# Reshaping a Minibinder Against RsfS

The starting design was an 89-residue minibinder that laid two helices against the ribosomal silencing factor RsfS from Planctomycetota. All structures and binding changes described here were computed rather than measured.

Target sequence: MASTAENPTTKRDPELSLKLAVAAAIAAEENRGQDVAVLDMREQTVIFDFFVIATGTSQRQLRAMGDAVDDVLQKEYHHKRYGTEGYQDTQWILLDYGSVVIHLFDEQHRGFYRLEDLWAGAKRIDYKKIAAGK

Starting binder sequence: MEEKRFPFKRVFEIMMMTKFYSQTADLSPEQKEKLEKLYSDLLEPLEELYRKIYEIDEITPEEFKKLKKRIDEELDKLEKYVEKIKKQQ

Structure prediction before any mutation:
Amino acid sequence: MASTAENPTTKRDPELSLKLAVAAAIAAEENRGQDVAVLDMREQTVIFDFFVIATGTSQRQLRAMGDAVDDVLQKEYHHKRYGTEGYQDTQWILLDYGSVVIHLFDEQHRGFYRLEDLWAGAKRIDYKKIAAGK
Amino acid sequence: MEEKRFPFKRVFEIMMMTKFYSQTADLSPEQKEKLEKLYSDLLEPLEELYRKIYEIDEITPEEFKKLKKRIDEELDKLEKYVEKIKKQQ
């Protein structure tokens, strides 16, 4: 962070948040996640930095995506997960990493909530381009 | 451990439903004002909780319990009103 960043005692780090969001999106896509999107929420709210949204076609795939995301963020980035919900009925799995929140939907609930439409002002991050870049 | 975690899915569900009906429902000016007030009343303690969590775990157990209770109360009020709007649509 440059001179305008939060002081060293702040755990929020937008550069790390972006890396986490990109890694999560890639993990979801590599596990056959459909319609994967990364929304930049920083101009929409002070609460979250990024939403990562993906769609799965089965309960098994939704759980597999969630597990893959968690494995990458925990094992490679050593980042704390604050909570998870929805693994039991797998219509909507939420993985809460604080400033980064992962939303994994089945097709029906992806269409019902239309999360990216509700926050249409949030910019879409080209996570593939970022992951390919150095 | 399956302990008392903050219920982010419920928070997100109610936030999303609120934004959905605020954008698509045929609301009177009074209904719009009330929905916006209830939504704002939820966001205030939620933003405080997130700030304290993000800014180095400087939240005491007592502060967390108090904020969680307030968030739960505001969620209940907003959810009740959103359900009322939903039934009218």

On the binder's first helix, Phe8, Lys9 and Phe12 covered target strands bearing Trp92 and Leu94, while Met16 and Lys19 reached target Leu118 and Trp119. On its second helix, Leu46, Glu47 and Tyr50 gathered around Ile47 in a target loop. Every swap was made in the binder, on the best design so far, called the current lead.

## 1. Phe8→Leu + Phe12→Leu

The Phe8→Leu + Phe12→Leu variant was predicted to bind far more avidly than the starting design. Leu8 kept the contacts with target Leu94 and Asp96, added Phe48 and Val101, and made a backbone hydrogen bond to target Glu85. Leu12 touched less than its predecessor, retaining only target Phe48 and Trp92. Branched side chains may have fitted this largely hydrophobic surface better than rigid rings, although the swaps were not separated here. This variant became the current lead.

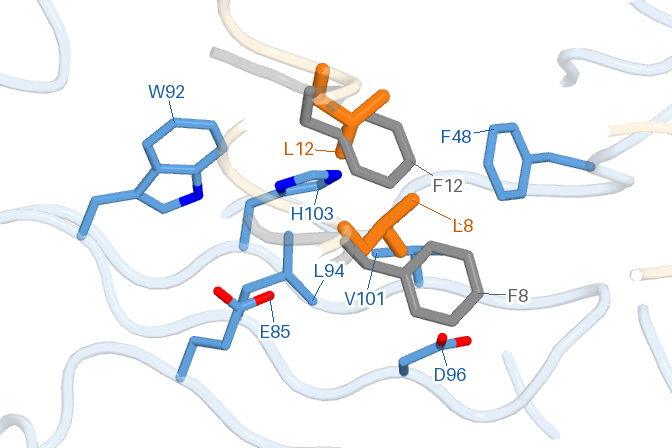
Phe8→Leu + Phe12→Leu, with old side chains in gray, new ones in orange, and target residues including Phe48, Trp92 and Leu94 in blue. Throughout, dashed lines are the polar contacts of just the one model drawn; the discussion ignores those that don't recur across predictions.

## 2. Ile53→Tyr

Predicted affinity for Ile53→Tyr was essentially flat against the current lead. Both side chains at this second-helix position rested on target Tyr82, so the larger ring found no new partner. Isoleucine was retained.

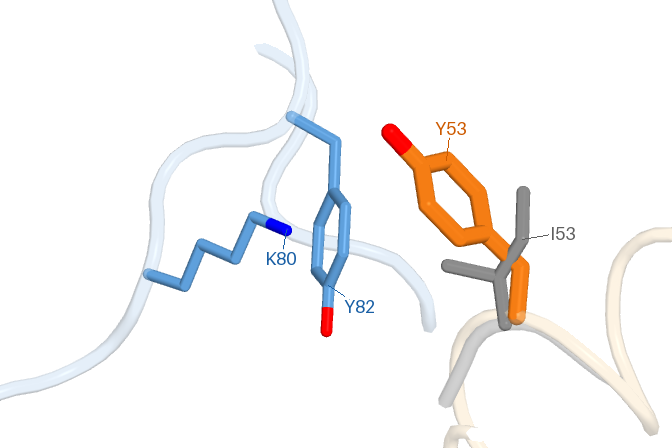
Ile53→Tyr beside target Lys80 and Tyr82.

## 3. Phe20→Arg

With Phe20→Arg in place, modelled binding stayed about level. This first-helix residue exchanged packing against target Arg114 for a hydrogen bond to the backbone of target Tyr113, apparently an even trade. The swap was not kept.

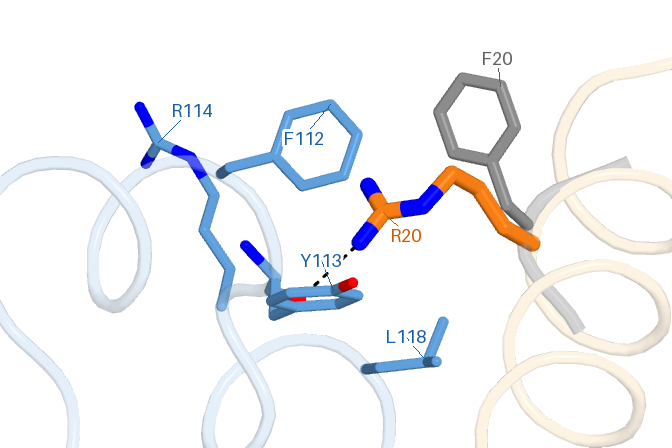
Phe20→Arg near target Phe112, Tyr113, Arg114 and Leu118.

## 4. Ile56→Gln

The Ile56→Gln variant was expected to bind much as the current lead did. On the second helix, Ile56 had no lasting contact and glutamine only grazed target Thr9, suggesting a peripheral position. The lead was unchanged.

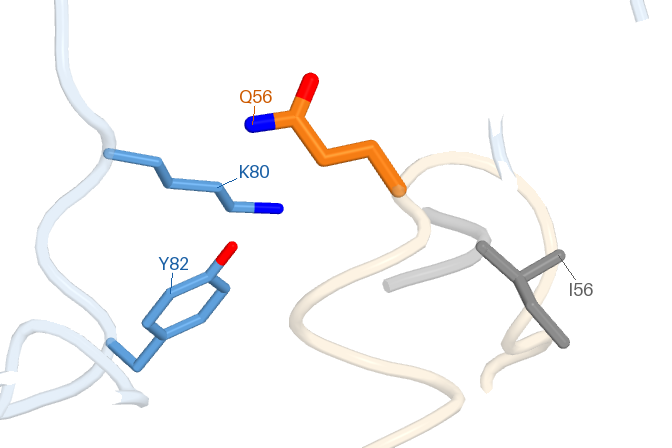
Ile56→Gln near target Lys80 and Tyr82, with the old binder overlaid on the new pose.

## 5. Tyr54→Trp + Glu55→Gly

For Tyr54→Trp + Glu55→Gly, computed affinity showed little change. Tryptophan preserved the second helix's contacts with target Arg12, Gly98 and Ser99, while trading target Tyr82 for Ile47. Glycine gave up Glu55's salt bridge to target Arg12. Either that bridge contributed little or the swaps offset each other, and neither was carried forward.

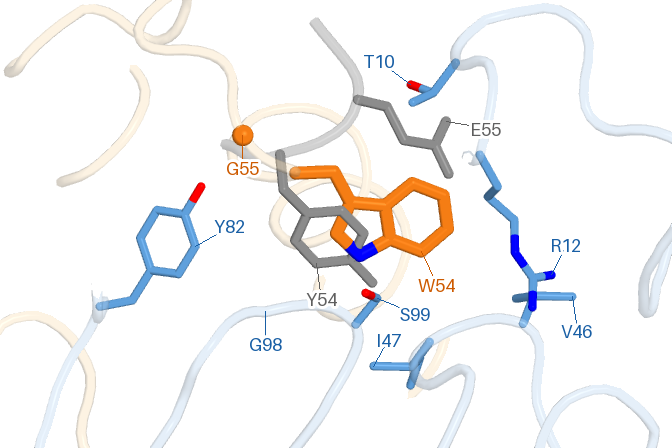
Tyr54→Trp + Glu55→Gly among target residues including Arg12, Ile47 and Tyr82.

## 6. Leu46→Arg

With Leu46→Arg in place, predicted binding rose. Leucine had simply leaned on target Ile47, whereas arginine also hydrogen-bonded to that residue's backbone. Its long stem and polar tip probably suited a loop offering both a greasy side chain and an accessible backbone.

The pose also shifted, so the gain may not have been purely local. Binder Leu12 reached target Phe51 and Leu94, and binder Arg5 replaced Lys9 in packing against target Glu85. This variant became the current lead.

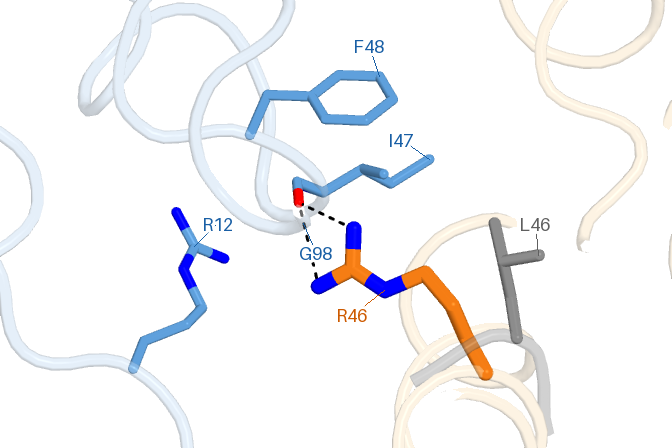
Leu46→Arg near target Ile47 and Phe48, with the old binder overlaid on the new pose.

## 7. Leu8→Phe

The Leu8→Phe variant was predicted to bind far less avidly than the current lead. Leucine had nestled among target Phe48, Leu94, Asp96 and Val101, but with phenylalanine the binder could not be placed reliably. This reversal isolated position 8 and supported the inference that a ring fitted poorly there. Leucine stayed.

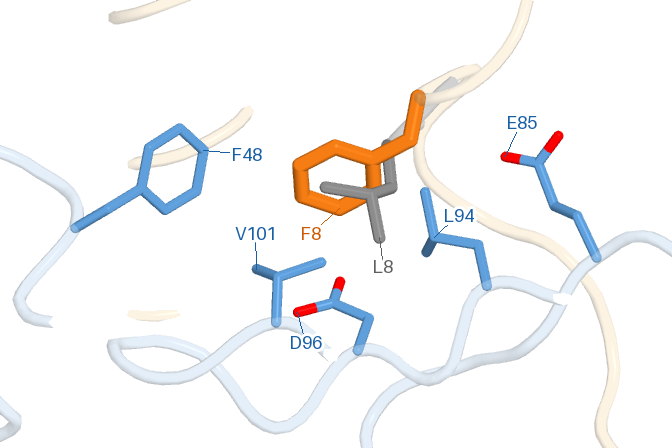
Leu8→Phe with target Phe48, Glu85, Leu94, Asp96 and Val101.

## 8. Leu12→Phe + Ile53→Val

Predicted affinity for Leu12→Phe + Ile53→Val was sharply down. The ring at position 12 left target Phe48 and Leu94 for Leu115 and Trp119, while binder Leu8 lost target Phe48 and Val101. Valine gave up Ile53's faint contact with target Lys80 and Tyr82. The ring may have unseated the first helix's packing, but valine's share could not be separated. Both swaps were discarded.

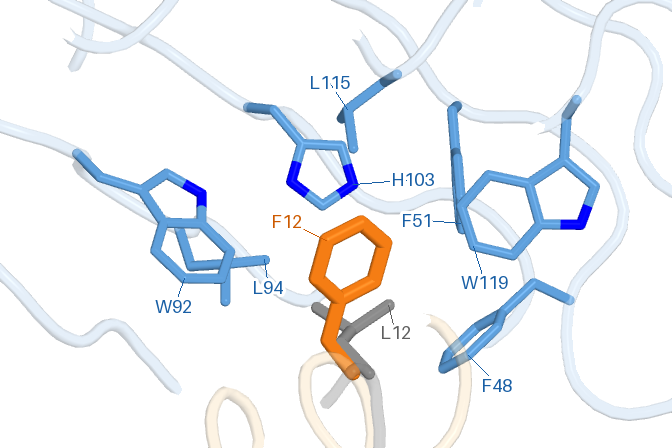
Leu12→Phe among target residues including Phe48, Trp92, Leu115 and Trp119.

## 9. Lys9→Gln

With Lys9→Gln in place, modelled binding fell steeply. Glutamine kept lysine's contacts, added packing against target Glu85 and hydrogen-bonded to the backbone of target Trp92. Farther away, binder Tyr50 and Tyr54 lost target Asp96 and Lys80, respectively. Removing a positive charge near the target's acidic Glu85 may have outweighed the added contacts. Lysine was retained.

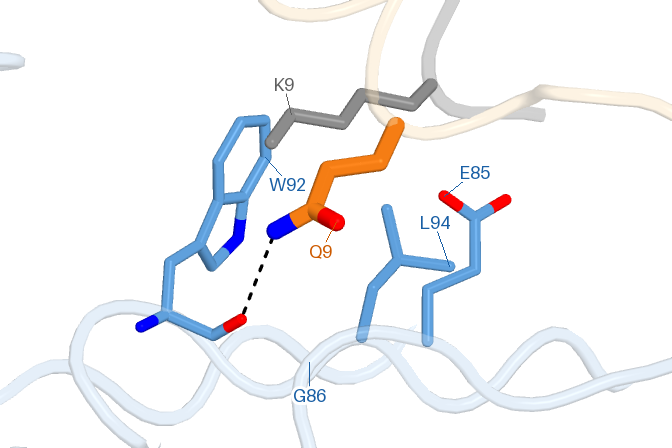
Lys9→Gln beside target Glu85, Gly86, Trp92 and Leu94.

## 10. Phe6→Ile

The Phe6→Ile variant was expected to bind much less avidly than the current lead. In the binder's N-terminal loop, Phe6 had only brushed target Glu85 and Asp96, and isoleucine still brushed the former. That small difference hardly explained the result, although binder Arg5 also lost target Glu85 and binder Arg46 lost its hydrogen bond to target Ile47. The swap was dropped.

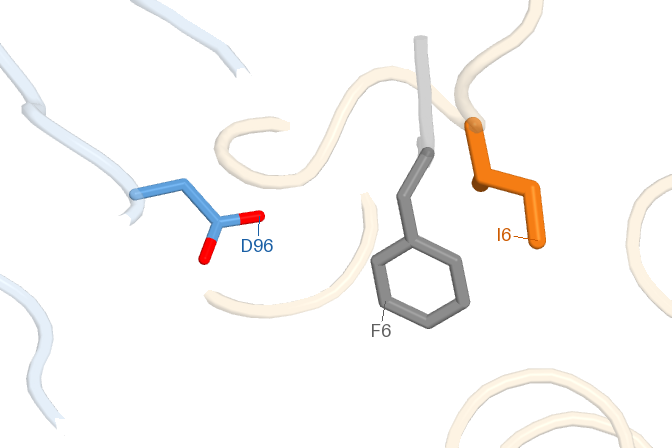
Phe6→Ile near target Asp96.

## 11. Leu8→Arg

For Leu8→Arg, computed affinity was far lower. Arginine formed a salt bridge with target Asp96 but abandoned target Phe48 and Val101. The binder moved, and its Leu12 lost target Phe51 and Leu94. A charge pair apparently could not replace well-fitted hydrophobic packing, and the lead was unchanged.

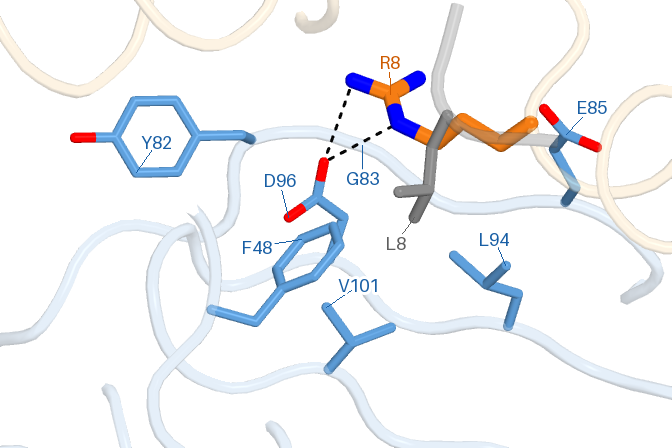
Leu8→Arg among target residues including Phe48, Leu94, Asp96 and Val101.

## 12. Glu3→Asp

With Glu3→Asp in place, predicted binding increased. In the N-terminal loop, Glu3 had merely skimmed target Thr84. Asp3 settled against target Gly83 and formed a backbone-to-backbone hydrogen bond with target Thr84. Binder Glu2 also engaged, touching target Glu85 and hydrogen-bonding to the backbones of target Gly86 and Tyr87.

The charge was unchanged, so the shorter side chain probably helped by letting the loop lie along the target strand. Although binder Arg5 and Tyr50 lost some packing, this variant became the current lead.

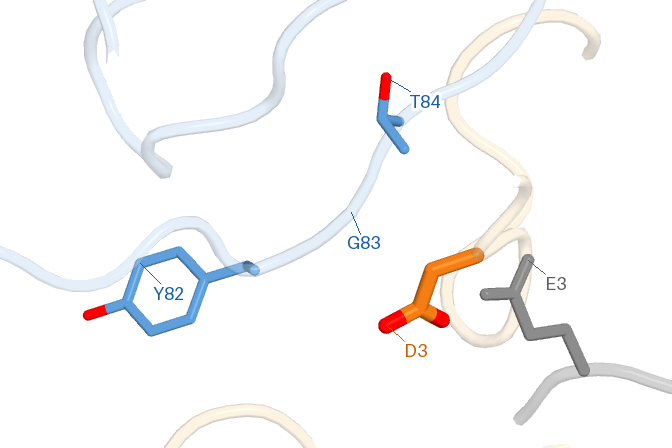
Glu3→Asp beside target Tyr82, Gly83 and Thr84, with the old binder overlaid on the new pose.

## 13. Thr18→Ala

The Thr18→Ala variant was predicted to bind far more weakly than the current lead. Neither residue at this first-helix position touched the target consistently, so direct contacts offered no explanation. Binder Lys4, Val11 and Leu12 lost target Glu85, Phe48 and His103, respectively, suggesting an indirect effect on seating. Threonine stayed.

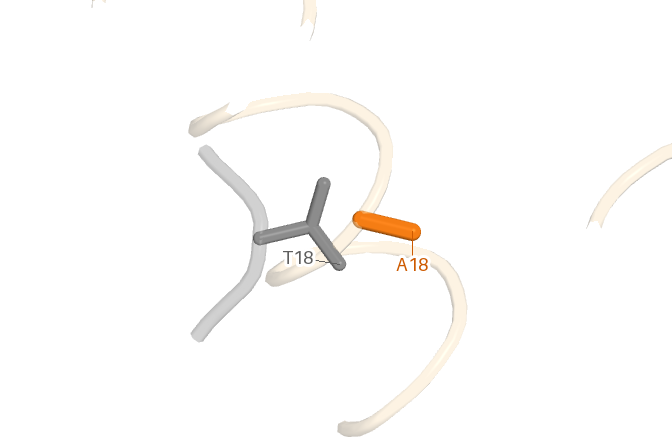
Thr18→Ala, with the old binder overlaid on the new pose and no target residue close enough to draw.

## 14. Asp3→Gly + Glu13→Met

Modelled affinity for Asp3→Gly + Glu13→Met dropped substantially. Glycine released target Gly83 and Thr84, and binder Glu2 lost its hold as well. On the first helix, Met13 reached target Trp92 and Tyr113, where glutamate had lacked a stable contact. A more flexible loop may have cost more than the new packing returned, though neither swap was tested alone. Neither was kept.

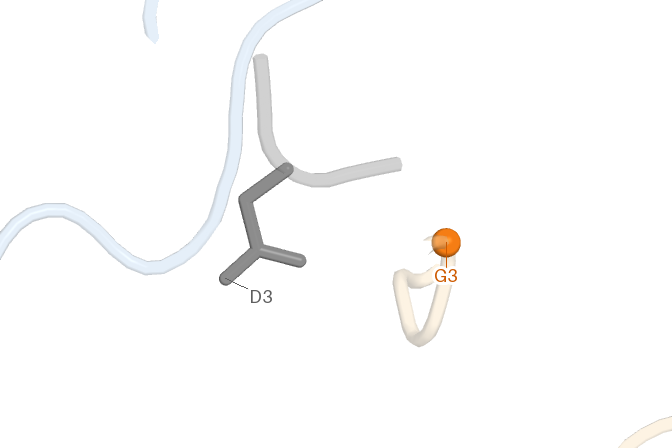
Asp3→Gly, with the old binder overlaid on the new pose and no target residue within drawing range.

## 15. Leu8→Phe

With Leu8→Phe in place, this time alongside Asp3, predicted binding again fell sharply. Leucine's fit against target Phe48, Leu94, Asp96 and Val101 gave way to an arrangement too uncertain to interpret. The added loop contacts evidently did not compensate for the ring, and leucine was retained.

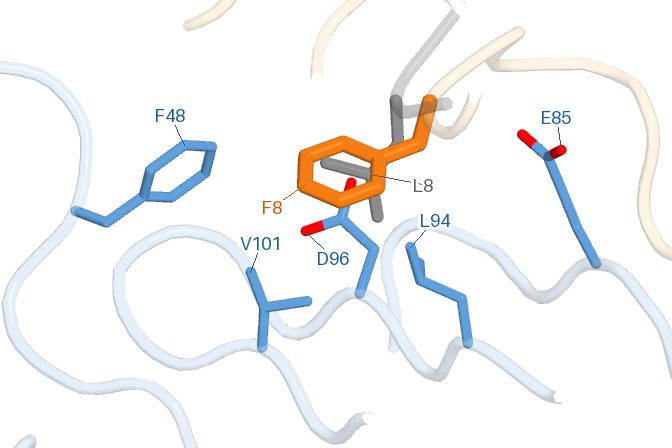
Leu8→Phe shown with target Phe48, Glu85, Leu94, Asp96 and Val101.

## 16. Glu2→Gln + Asp3→Leu

The Glu2→Gln + Asp3→Leu variant was expected to bind far less avidly than the current lead. Both loop positions disengaged from the target stretch between Gly83 and Tyr87. The pose changed, and binder Lys19 lost its hydrogen bond to target Gln44. Binder Glu2 had sat near the like charge of target Glu85, but any relief from repulsion seemed outweighed by the lost contacts. The pair was discarded.

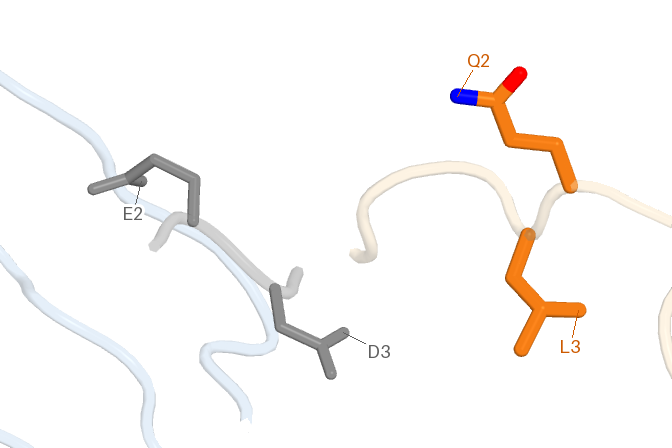
Glu2→Gln + Asp3→Leu, with the old binder overlaid on the new pose and no target residue near enough to show.

## 17. Glu2→Leu

For Glu2→Leu, predicted affinity was down by a wide margin. Leucine's side chain could not reproduce the hydrogen bonds to target Gly86 and Tyr87, and it found no lasting partner. Binder Asp3 also lost its backbone bond to target Thr84, suggesting that the loop residues held on cooperatively. Glutamate stayed.

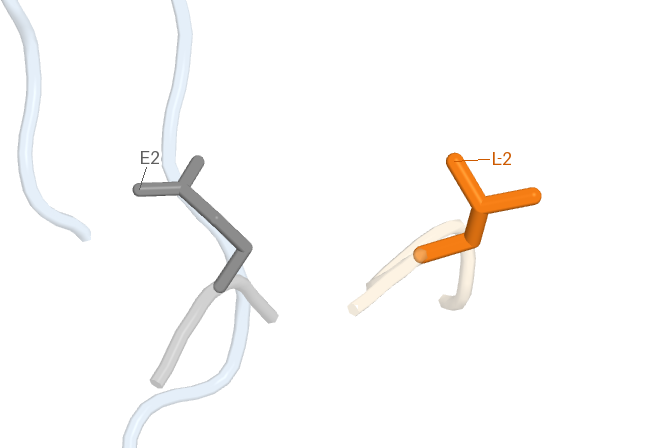
Glu2→Leu, with the old binder overlaid on the new pose and no target residue close enough to draw.

## 18. Val11→Gly + Leu42→Val

With Val11→Gly + Leu42→Val in place, computed binding fell greatly. Glycine removed Val11's contact with target Phe48, while position 42 on the second helix had no consistent target partner before or after. The binder shifted, and its Leu8 and Leu12 lost target Phe48 and Phe51, respectively. Lost packing was a plausible cause, but both swaps could also have weakened their helices. Neither was adopted.

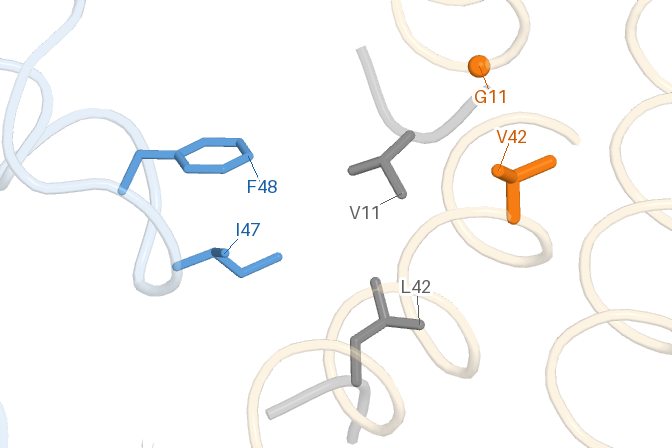
Val11→Gly + Leu42→Val with target Ile47 and Phe48.

## The resulting design

The best design was variant 12, carrying Phe8→Leu + Phe12→Leu + Leu46→Arg + Glu3→Asp. It was predicted to bind far better than the starting design, with a confidently modelled interface.

Final binder sequence: MEDKRFPLKRVLEIMMMTKFYSQTADLSPEQKEKLEKLYSDLLEPREELYRKIYEIDEITPEEFKKLKKRIDEELDKLEKYVEKIKKQQ

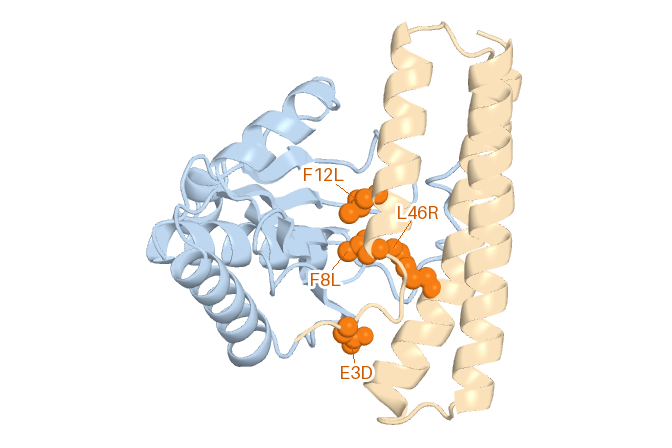
The final complex, with the target in pale blue, the binder in pale orange, and side chains that differ from the start as orange spheres.

## What RsfS wants from a binder

The predictions favored a hydrophobic center of moderately sized side chains. Binder Leu8, Val11 and Leu12 covered the patch around target Phe48, with binder Met15 and Met16 extending to target Trp119. The evidence was clearest for leucine at position 8, since positions 11 and 12 changed only alongside other swaps.

Around that center, the predictions favored hydrogen bonds to the target backbone, from binder Glu2 and Asp3 along target Thr84 to Tyr87, and from binder Arg46 at target Ile47. They also favored keeping binder Lys9, Phe6 and Thr18, although the last two made little or no direct contact. Swaps at binder positions 20 and 53 through 56 brought no predicted gain.

The changes to avoid, by these predictions, were phenylalanine or arginine at binder position 8, neutral glutamine at position 9, and hydrophobic or glycine replacements at positions 2 and 3, where only Glu2→Leu was tested alone.